# Fitting a helical minibinder to a sigma factor

This site mixes greasy and aromatic side chains with charged ones, mostly on helices. A binder has to cover the nonpolar patches, which favor being shielded from water, without leaving the neighboring polar groups stranded. The target is an RNA polymerase sigma factor from Paenibacillaceae, or possibly one domain of it, and the binder has 87 residues.

Target sequence: MEEIIKRCKQGDMEGFGLLFKNYSRTIHQTSYLITRNNSLADDITQETIVHLFSNIQQYKDQYPFENWLFRVTVNVTKNALRKQNGVLGWKRTASLLFEKEIDNNTPEEILQQKEIKTEMLDQITLLLPYKIRIVIVLKYFNGLSQEEIANVLNVPVGTVKWRIHQALLKLRSKMNQERCFRKAAVTHE

Starting binder: MKKEKFKSIEERFEKAEKRFKKLAKKIKGDDSASKIIKKFFENAKIAKKYLKNGKDSEYDVLYILIKFEIMIDLAEIELEKIKKKKK

Computed backbone of the complex, before any changes:
């Protein structure tokens, strides 16, 4: 890991390749869980890796590299969502009709993804406002502590704690209704 | 740091299991909470079985762990409610 950072700071294209190889899937899945848009997540992944490489001199060794990586990922994700809303605001308003177009997945791919990822995390991301969704993704998917999340998002830790609590309350209500624990505890041996 | 993704998952599971054991001790004498925790122990046993069986995309294992951690966090919220009502 220090080798990757060292090569990137030297402007070495092998460092760029190592960033892509080691982090692209994590960045893609993080951005997908936030945006719910696979094509947008592809774009965010590419832009994030380029940004990390181009701005590696701004990374300070006193913090974990992954915390900086997730800060960049979140910022690129926020910018991509703003551009989509601002440039194509009517497309966002009609997103109920354009969900199929924006998704670019075939019906078969959508069904496969739904079957594989119908679990709690998928349900959480669909139910939550954007600001709460990011916190839950960083906490459970990326494994960050509340203090690390507060640092990544530049918000007070109390705000992070409140957002996690609100998300869990919404999830608890949904799980009671849909018997999510019983399905997770399942039947198939 | 990234190369230890599977180790990190195992460490998170071990921490989650310790948290479950603490929850079990706190409710052992509290009949009102015991049904809630019994259900969570049943679900935790199943999640642990999936982790042992190695169903084996890197994200399948992570998603099982995430469900386990969420269940623990929810149980802790319920215990705090019970403690506040007893005061």
């Amino acid at each position: 890991m220090e080798e990757i950072i060292k090569r990137c700071k030297q402007g070495d294209m092998e460092g760029f390749g190592l960033l892509f190889k080691n982090y692209s899937r994590t960045i893609h899945q993080t951005s997908y869980l936030i945006t719910r848009n696979n094509s947008l997540a592809d774009d965010i992944t590419q832009e994030t890796i380029v940004h990390l490489f181009s701005n590696i001199q701004q990374y300070k060794d006193q913090y974990p590299f992954e915390n900086w990586l997730f800060r960049v990922t979140v910022n690129v994700t926020k910018n991509a969502l703003r551009k989509q809303n601002g440039v194509l605001g009517w497309k966002r308003t009609a997103s109920l009709l354009f969900e199929k177009e924006i998704d670019n997945n075939t019906p078969e791919e959508i069904l496969q993804q739904k079957e594989i990822k119908t679990e709690m995390l998928d349900q959480i991301t669909l139910l939550l406002p954007y600001k709460i969704r990011i916190v839950i993704v960083l906490k459970y998917f990326n494994g960050l502590s509340q203090e690390e999340i507060a640092n990544v998002l530049n918000v007070p830790v109390g705000t992070v704690k409140w957002r996690i609590h609100q998300a869990l309350l919404k999830l608890r209500s949904k799980m009671n209704q849909e018997r999510c624990f019983r399905k997770a505890a399942v039947t198939h041996e | 740091m990234k190369k230890e993704k599977f180790k990190s998952i195992e460490e998170r599971f071990e921490k989650a299991e310790k948290r479950f054991k603490k929850l079990a001790k706190k409710i052992k004498g509290d009949d009102s909470a015991s049904k809630i925790i019994k259900k969570f122990f049943e679900n935790a046993k199943i999640a642990k079985k999936y982790l042992k069986n190695g169903k084996d995309s890197e994200y399948d294992v992570l998603y099982i762990l995430i469900k386990f951690e969420i269940m623990i966090d929810l149980a802790e919220i319920e215990l705090e409610k019970i403690k506040k009502k007893k005061k």

All structures and binding effects here are model predictions, and experiments might disagree. Every mutation is in the binder, and each design is compared with the template, the best design so far.

## Along the binder's third helix

Design 1. Can Leu62→Ser and Lys81→Tyr be ordered without fear of losing binding?

Result: No, binding is predicted to drop. Ser62 still touches target Phe141, but offers the ring less nonpolar surface than leucine does. Tyr81 removes a positive charge near target Arg172 without finding a steady partner. Binder Tyr59 also loses target Phe141 and binder Ile77 loses target His165, while binder Met71 gains target Met175. Thinner packing may explain the drop.

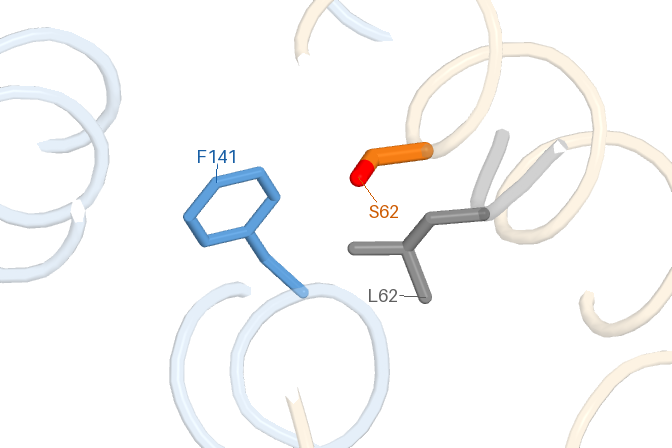
Leu62→Ser beside target Phe141, with the old side chain gray, the new one orange and target residues blue. Dashes in these pictures mark polar contacts in a single prediction; some don't hold up in repeat predictions, and the text doesn't count them.

Design 2. What would you expect Ser8→Lys and Ile77→Val to do to binding, if anything?

Result: They probably strengthen it. Ser8 has no steady partner, whereas Lys8, on the first helix, forms a salt bridge with target Glu66. Ile77 rests on target His165 and Leu168; the shorter valine only grazes Leu168 and Arg172, and the pose shifts. The new charge pair is a plausible cause, though neither mutation is tested alone. Both enter the template.

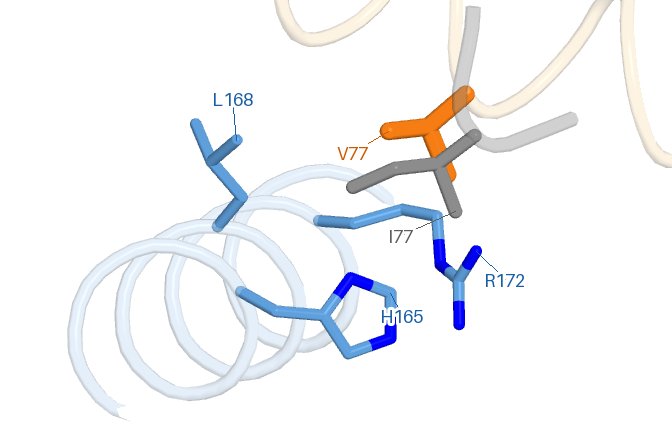
Ile77→Val with target His165, Leu168 and Arg172.

Design 3. What is the binding verdict on Ile70→Asn with Leu74→Ala?

Result: Unfavorable, with much weaker binding predicted. In the template, Ile70 lies against target Met120, Ile124 and Tyr140, and Leu74 against target Leu168, Leu171 and Arg172. The variant cannot be placed reliably, so its contacts are unknown. A polar amide and a small methyl group would likely cover this largely greasy surface poorly.

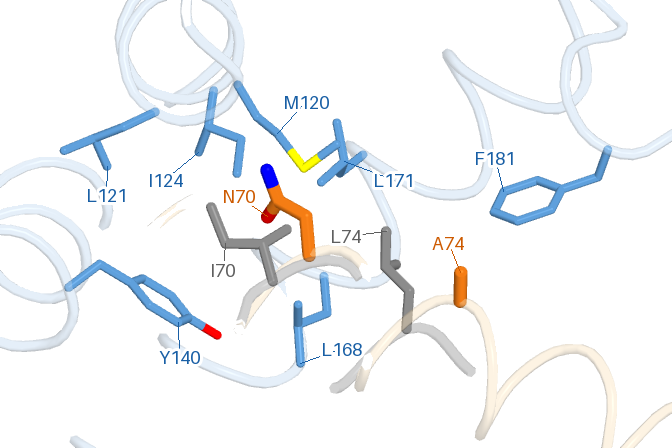
Ile70→Asn and Leu74→Ala laid onto the template's pose, near target Met120, Tyr140, Leu168 and Leu171.

Design 4. Is Leu62→Arg with Asp73→Phe beneficial, detrimental or neutral?

Result: Detrimental, by a large predicted margin. The template's Leu62 meets target Phe141, while Asp73 hydrogen-bonds to target Tyr140 and touches Leu168. No dependable pose emerges for the variant. Phenylalanine cannot keep that hydrogen bond, and arginine brings charge to a nonpolar contact, so either could be responsible.

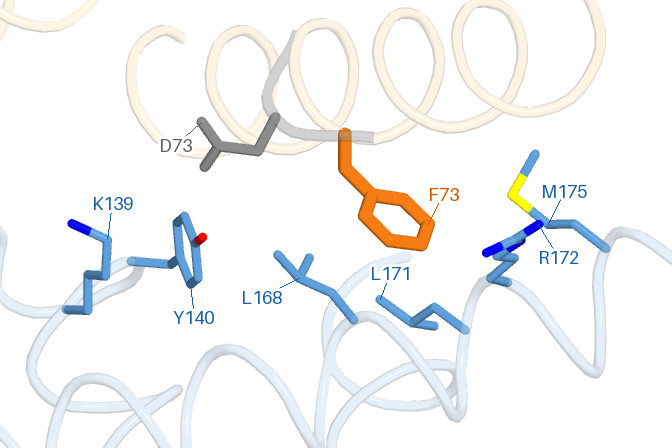
Asp73→Phe with target Lys139, Tyr140 and Leu168.

## Around target Tyr140 and Phe141

Design 5. Is it safe for binding to order Lys39→Ala and Tyr59→Trp?

Result: Yes, predicted binding holds about steady, and the template stays. Lys39 only brushes target Thr187 and Glu189, and alanine has no steady contact. Tyr59 hydrogen-bonds to the side chain and backbone of target Thr26 and leans on Arg25 and Phe141. In a shifted pose, Trp59 packs against all of these without the hydrogen bonds. Its broader ring may compensate.

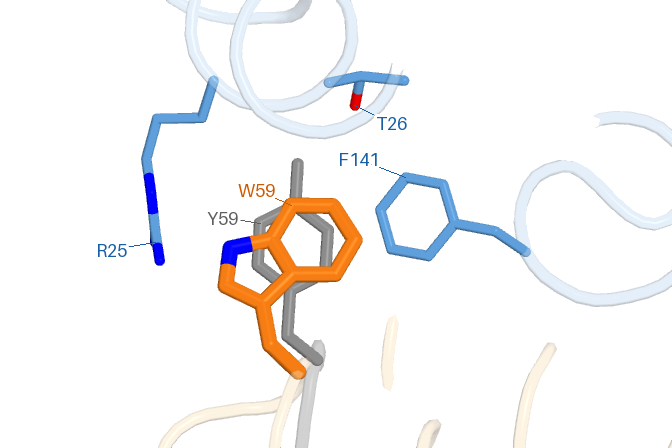
Tyr59→Trp with target Arg25, Thr26 and Phe141.

Design 6. How would you expect binding to respond to Arg12→Gln and Ile70→Val?

Result: It probably weakens greatly. Arg12 in the template hydrogen-bonds to the backbone of target Tyr140, and Ile70 sits against Met120, Ile124 and Tyr140. The variant has no trustworthy placement. Both replacements are shorter and may fall short of their partners, but the conservative valine cannot be blamed separately.

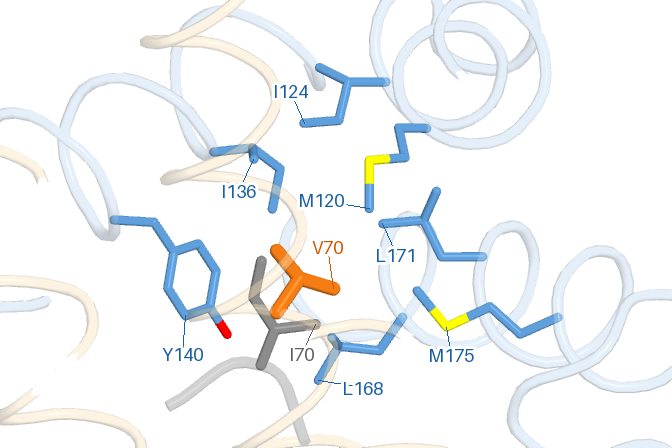
Ile70→Val among target Met120, Ile124 and Tyr140.

Design 7. What is the verdict on Arg12→Glu with Tyr63→His?

Result: Unfavorable, with weaker binding expected. Glu12 loses the bond to target Tyr140 and finds no steady substitute, which fits a carboxylate's inability to donate a hydrogen bond to a backbone carbonyl. The binder adopts a different pose, with His63 against target Met120 and Leu121, whereas Tyr63 meets Phe141. Either change could contribute.

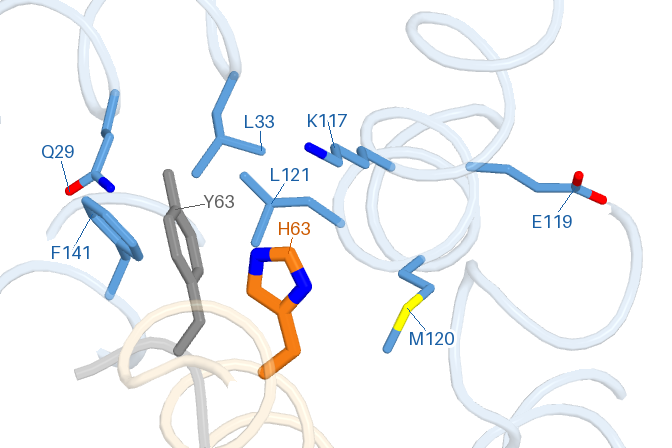
Tyr63→His with target Met120, Leu121 and Phe141.

Design 8. Which label fits Met1→Ser with Tyr59→Trp: beneficial, detrimental or neutral?

Result: Beneficial, according to the prediction. Binder Met1, in a loop, lies against the target's own Met1 and Asn22; serine just skims Asn22. Trp59 again trades hydrogen bonds to target Thr26 for packing on Arg25, Thr26 and Phe141, and the pose shifts. Since the same tryptophan gives no gain alongside Ala39, the contacts do not settle the cause. Both mutations are carried forward.

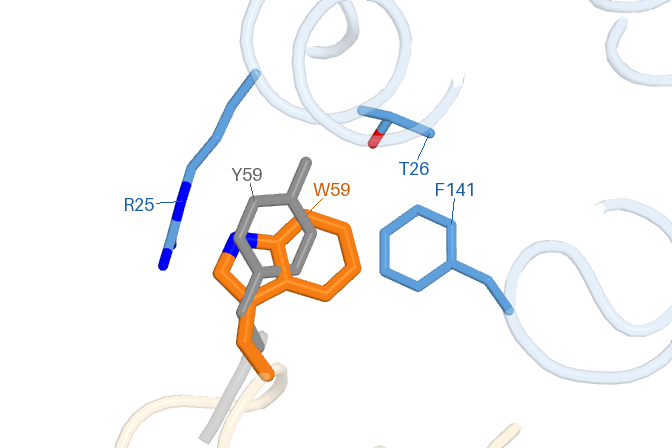
Tyr59→Trp beside target Arg25, Thr26 and Phe141.

Design 9. Can Arg12→His, Tyr63→Phe and Asp73→Glu be ordered without risking binding?

Result: No, predicted binding falls sharply. In the template, Arg12 and Asp73 hydrogen-bond to target Tyr140, and Tyr63 to target Gln29. The variant's pose is too uncertain to read. Histidine shortens one side chain, glutamate lengthens another, and phenylalanine lacks the hydroxyl, so these modest-looking swaps may disturb several polar contacts together.

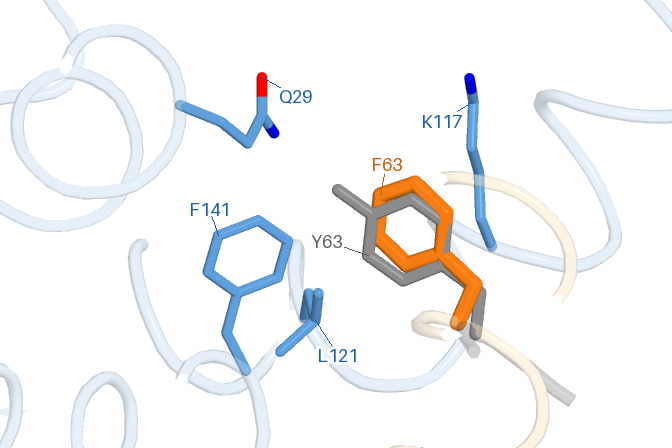
Tyr63→Phe laid onto the template's pose, near target Gln29, Leu121 and Phe141.

## The target helix bearing Arg172

Design 10. What effect on binding, if any, do you expect from Lys35→Pro and Ile36→Thr?

Result: Probably stronger binding. Neither original residue, both on the second helix, has a steady target contact. Nor does Pro35, and Thr36 only grazes target Asn176. However, binder Phe40 now rests on target Arg172. Proline restricts the backbone and may reposition this helix, making the benefit indirect. Both mutations join the template.

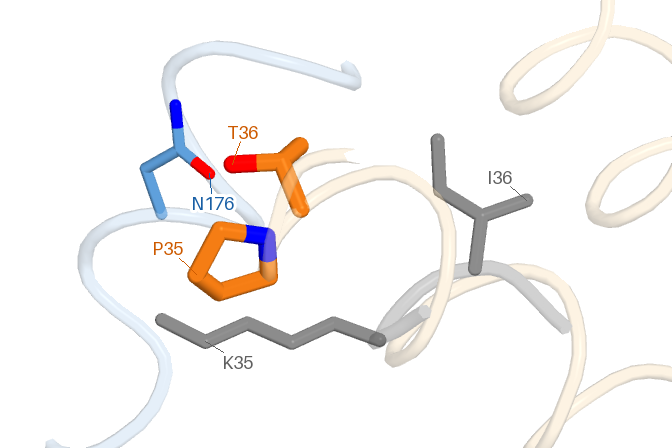
Lys35→Pro and Ile36→Thr near target Asn176, with the old binder laid onto the new pose.

Design 11. How do you judge Leu74→Tyr with Lys81→Gly?

Result: Unfavorable, with weaker binding predicted. Tyr74 keeps target Arg172 and reaches Met175, but gives up leucine's contacts with Leu168 and Leu171. Gly81 removes the charge near Arg172, though glycine also tends to destabilize helices. As the pose shifts, binder Asp73 gains a salt bridge with target Lys139 and binder Phe40 leaves Arg172. The ring may fit poorly where leucine sits.

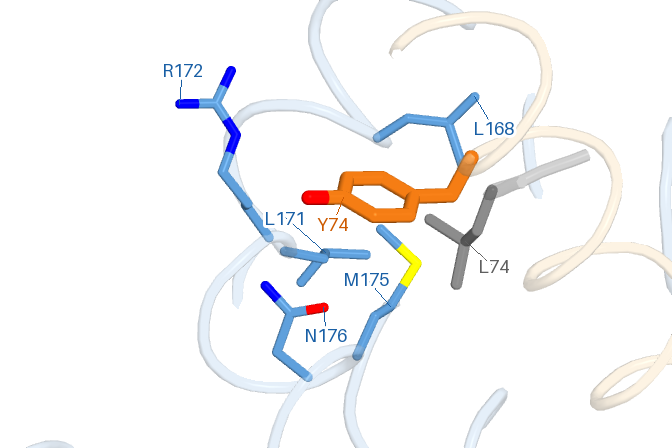
Leu74→Tyr with target Leu168, Leu171, Arg172 and Met175.

Design 12. Would you call Phe40→Tyr with Ile70→Met beneficial, detrimental or neutral?

Result: Neutral in the prediction, so neither is kept. Phe40 packs against target Arg172 and Met175, while tyrosine makes only glancing contact with them and Asn176. Met70 preserves isoleucine's contacts with target Met120 and Tyr140, suggesting that a flexible nonpolar chain of similar size can do the same job.

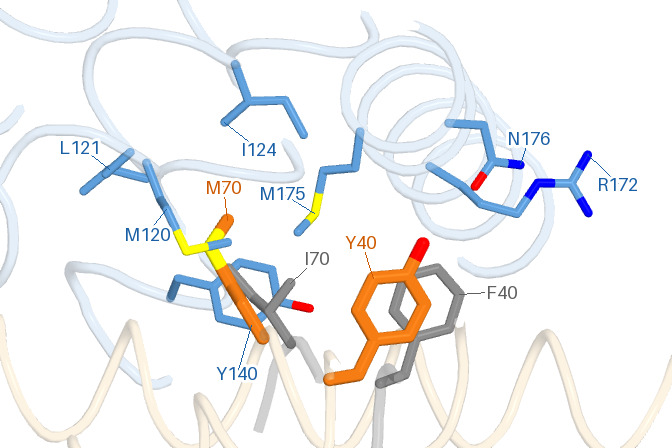
Ile70→Met and Phe40→Tyr with target Met120, Tyr140, Arg172 and Met175.

## Both ends of the third helix's contact face

Design 13. Could you order Trp59→Phe and Lys67→Arg without sacrificing binding?

Result: Yes, binding should stay about level in the model, and the template is unchanged. Phe59 retains target Arg25 and Phe141 but loses Gln29. Arg67 lies along target Met120 as lysine does, and binder Tyr63 picks up target Thr118. An aromatic ring and a long basic chain seem sufficient at these positions.

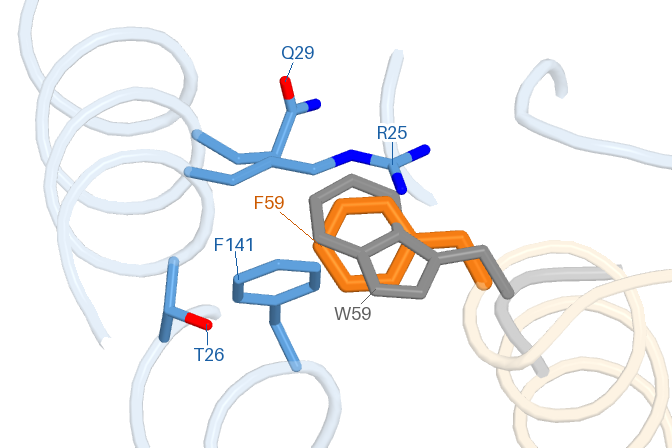
Trp59→Phe with target Arg25, Gln29 and Phe141.

Design 14. What do you anticipate for binding with Phe40→Leu and Leu74→Trp?

Result: It probably weakens. Leu40 loses phenylalanine's hold on target Arg172 and Met175. Trp74 touches target Arg172 and Phe181 but leaves Leu168 and Leu171. The shifted pose brings binder Thr36, Trp59 and Asp73 against target Phe181, Thr26 and Tyr140, respectively, yet these additions apparently do not repay the lost packing.

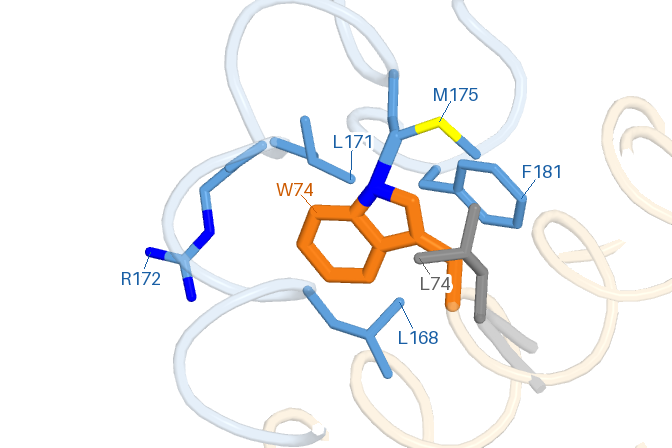
Leu74→Trp with target Leu168, Leu171, Arg172 and Phe181.

Design 15. What is your verdict on Lys39→Asn, Leu62→Val and Leu74→Phe?

Result: Unfavorable, with far weaker binding expected. Position 39 switches its hydrogen bond from the backbone of target Met175 to Asn176, which binder Phe40 now touches too. Val62 loses target Phe141. Phe74 keeps Leu168, Leu171 and Arg172 and adds Met175, so lost contacts there cannot be the explanation. The gap at position 62 is a suspect, but the size of the drop remains unexplained.

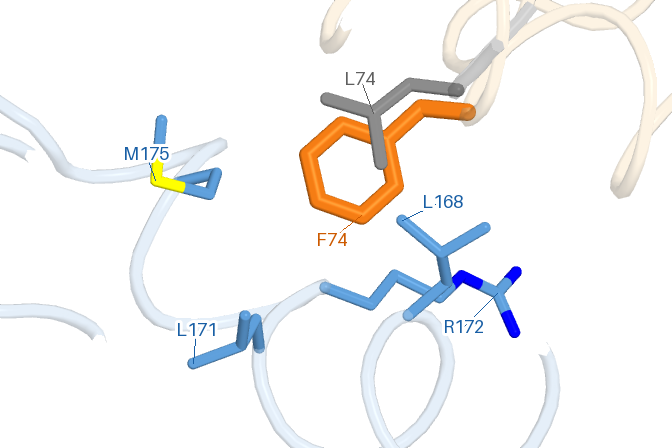
Leu74→Phe with target Leu168, Leu171, Arg172 and Met175.

Design 16. Choose a label for Tyr50→Glu, Tyr63→Asp and Met71→Tyr: beneficial, detrimental or neutral.

Result: Beneficial, as modelled. Position 50 has no steady target contact before or after. Asp63 gives up tyrosine's hydrogen bond to target Gln29 and its packing on Glu119, Leu121 and Phe141. Instead it touches Thr118 and hydrogen-bonds to the backbone of Glu119, despite that residue's like charge. Tyr71 keeps methionine's partners, target Met120 and Met175. Binder Trp59 exchanges target Gln29 for Ile116, and binder Leu74 gains Met175. The backbone bond and rearranged packing may both help. All three mutations are kept.

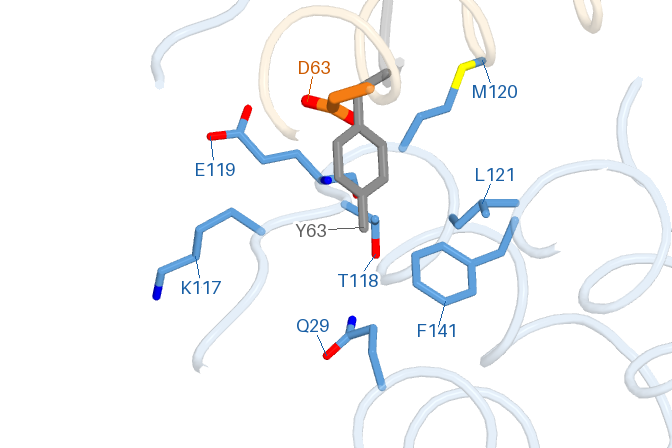
Tyr63→Asp with target Gln29, Thr118, Glu119 and Phe141.

## What this target wants from a binder

Design 16 is the best overall, with a confidently modelled interface and far better predicted binding than the start. It carries Met1→Ser, Ser8→Lys, Lys35→Pro, Ile36→Thr, Tyr50→Glu, Tyr59→Trp, Tyr63→Asp, Met71→Tyr and Ile77→Val.

Final binder: SKKEKFKKIEERFEKAEKRFKKLAKKIKGDDSASPTIKKFFENAKIAKKELKNGKDSEWDVLDILIKFEIYIDLAEVELEKIKKKKK

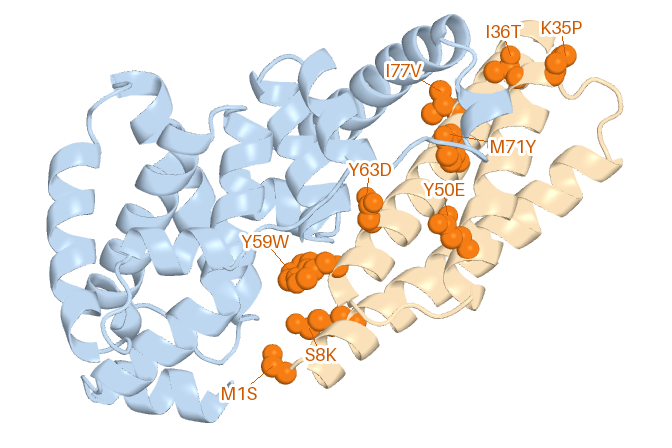
The final complex, with the target pale blue, the binder pale orange and side chains that differ from the start as orange spheres.

The predictions favor a largely nonpolar stripe along the third helix. It has an aromatic ring at 59 for target Arg25 and Phe141, leucine at 62 for Phe141, and isoleucine at 66 for Leu121 and Tyr140. Isoleucine or methionine at 70 covers target Met120 and Tyr140, Tyr71 spans Met120 and Met175, and leucine at 74 meets Leu168, Leu171, Arg172 and Met175. From the second helix, Phe40 covers target Arg172.

Around this stripe, they favor well-placed polar partners: binder Arg12 and Asp73 for target Tyr140, Lys8 for target Glu66, Asp63 for the backbone of target Glu119, and Glu78 for target Arg172.

They argue against replacing Arg12 or Asp73, putting small or charged residues at 62, shrinking 70, or placing alanine or a ring at 74. Removing Lys81's charge near target Arg172 brings no predicted gain in either design that does so. Because every design combines mutations, these preferences are inferences about each position.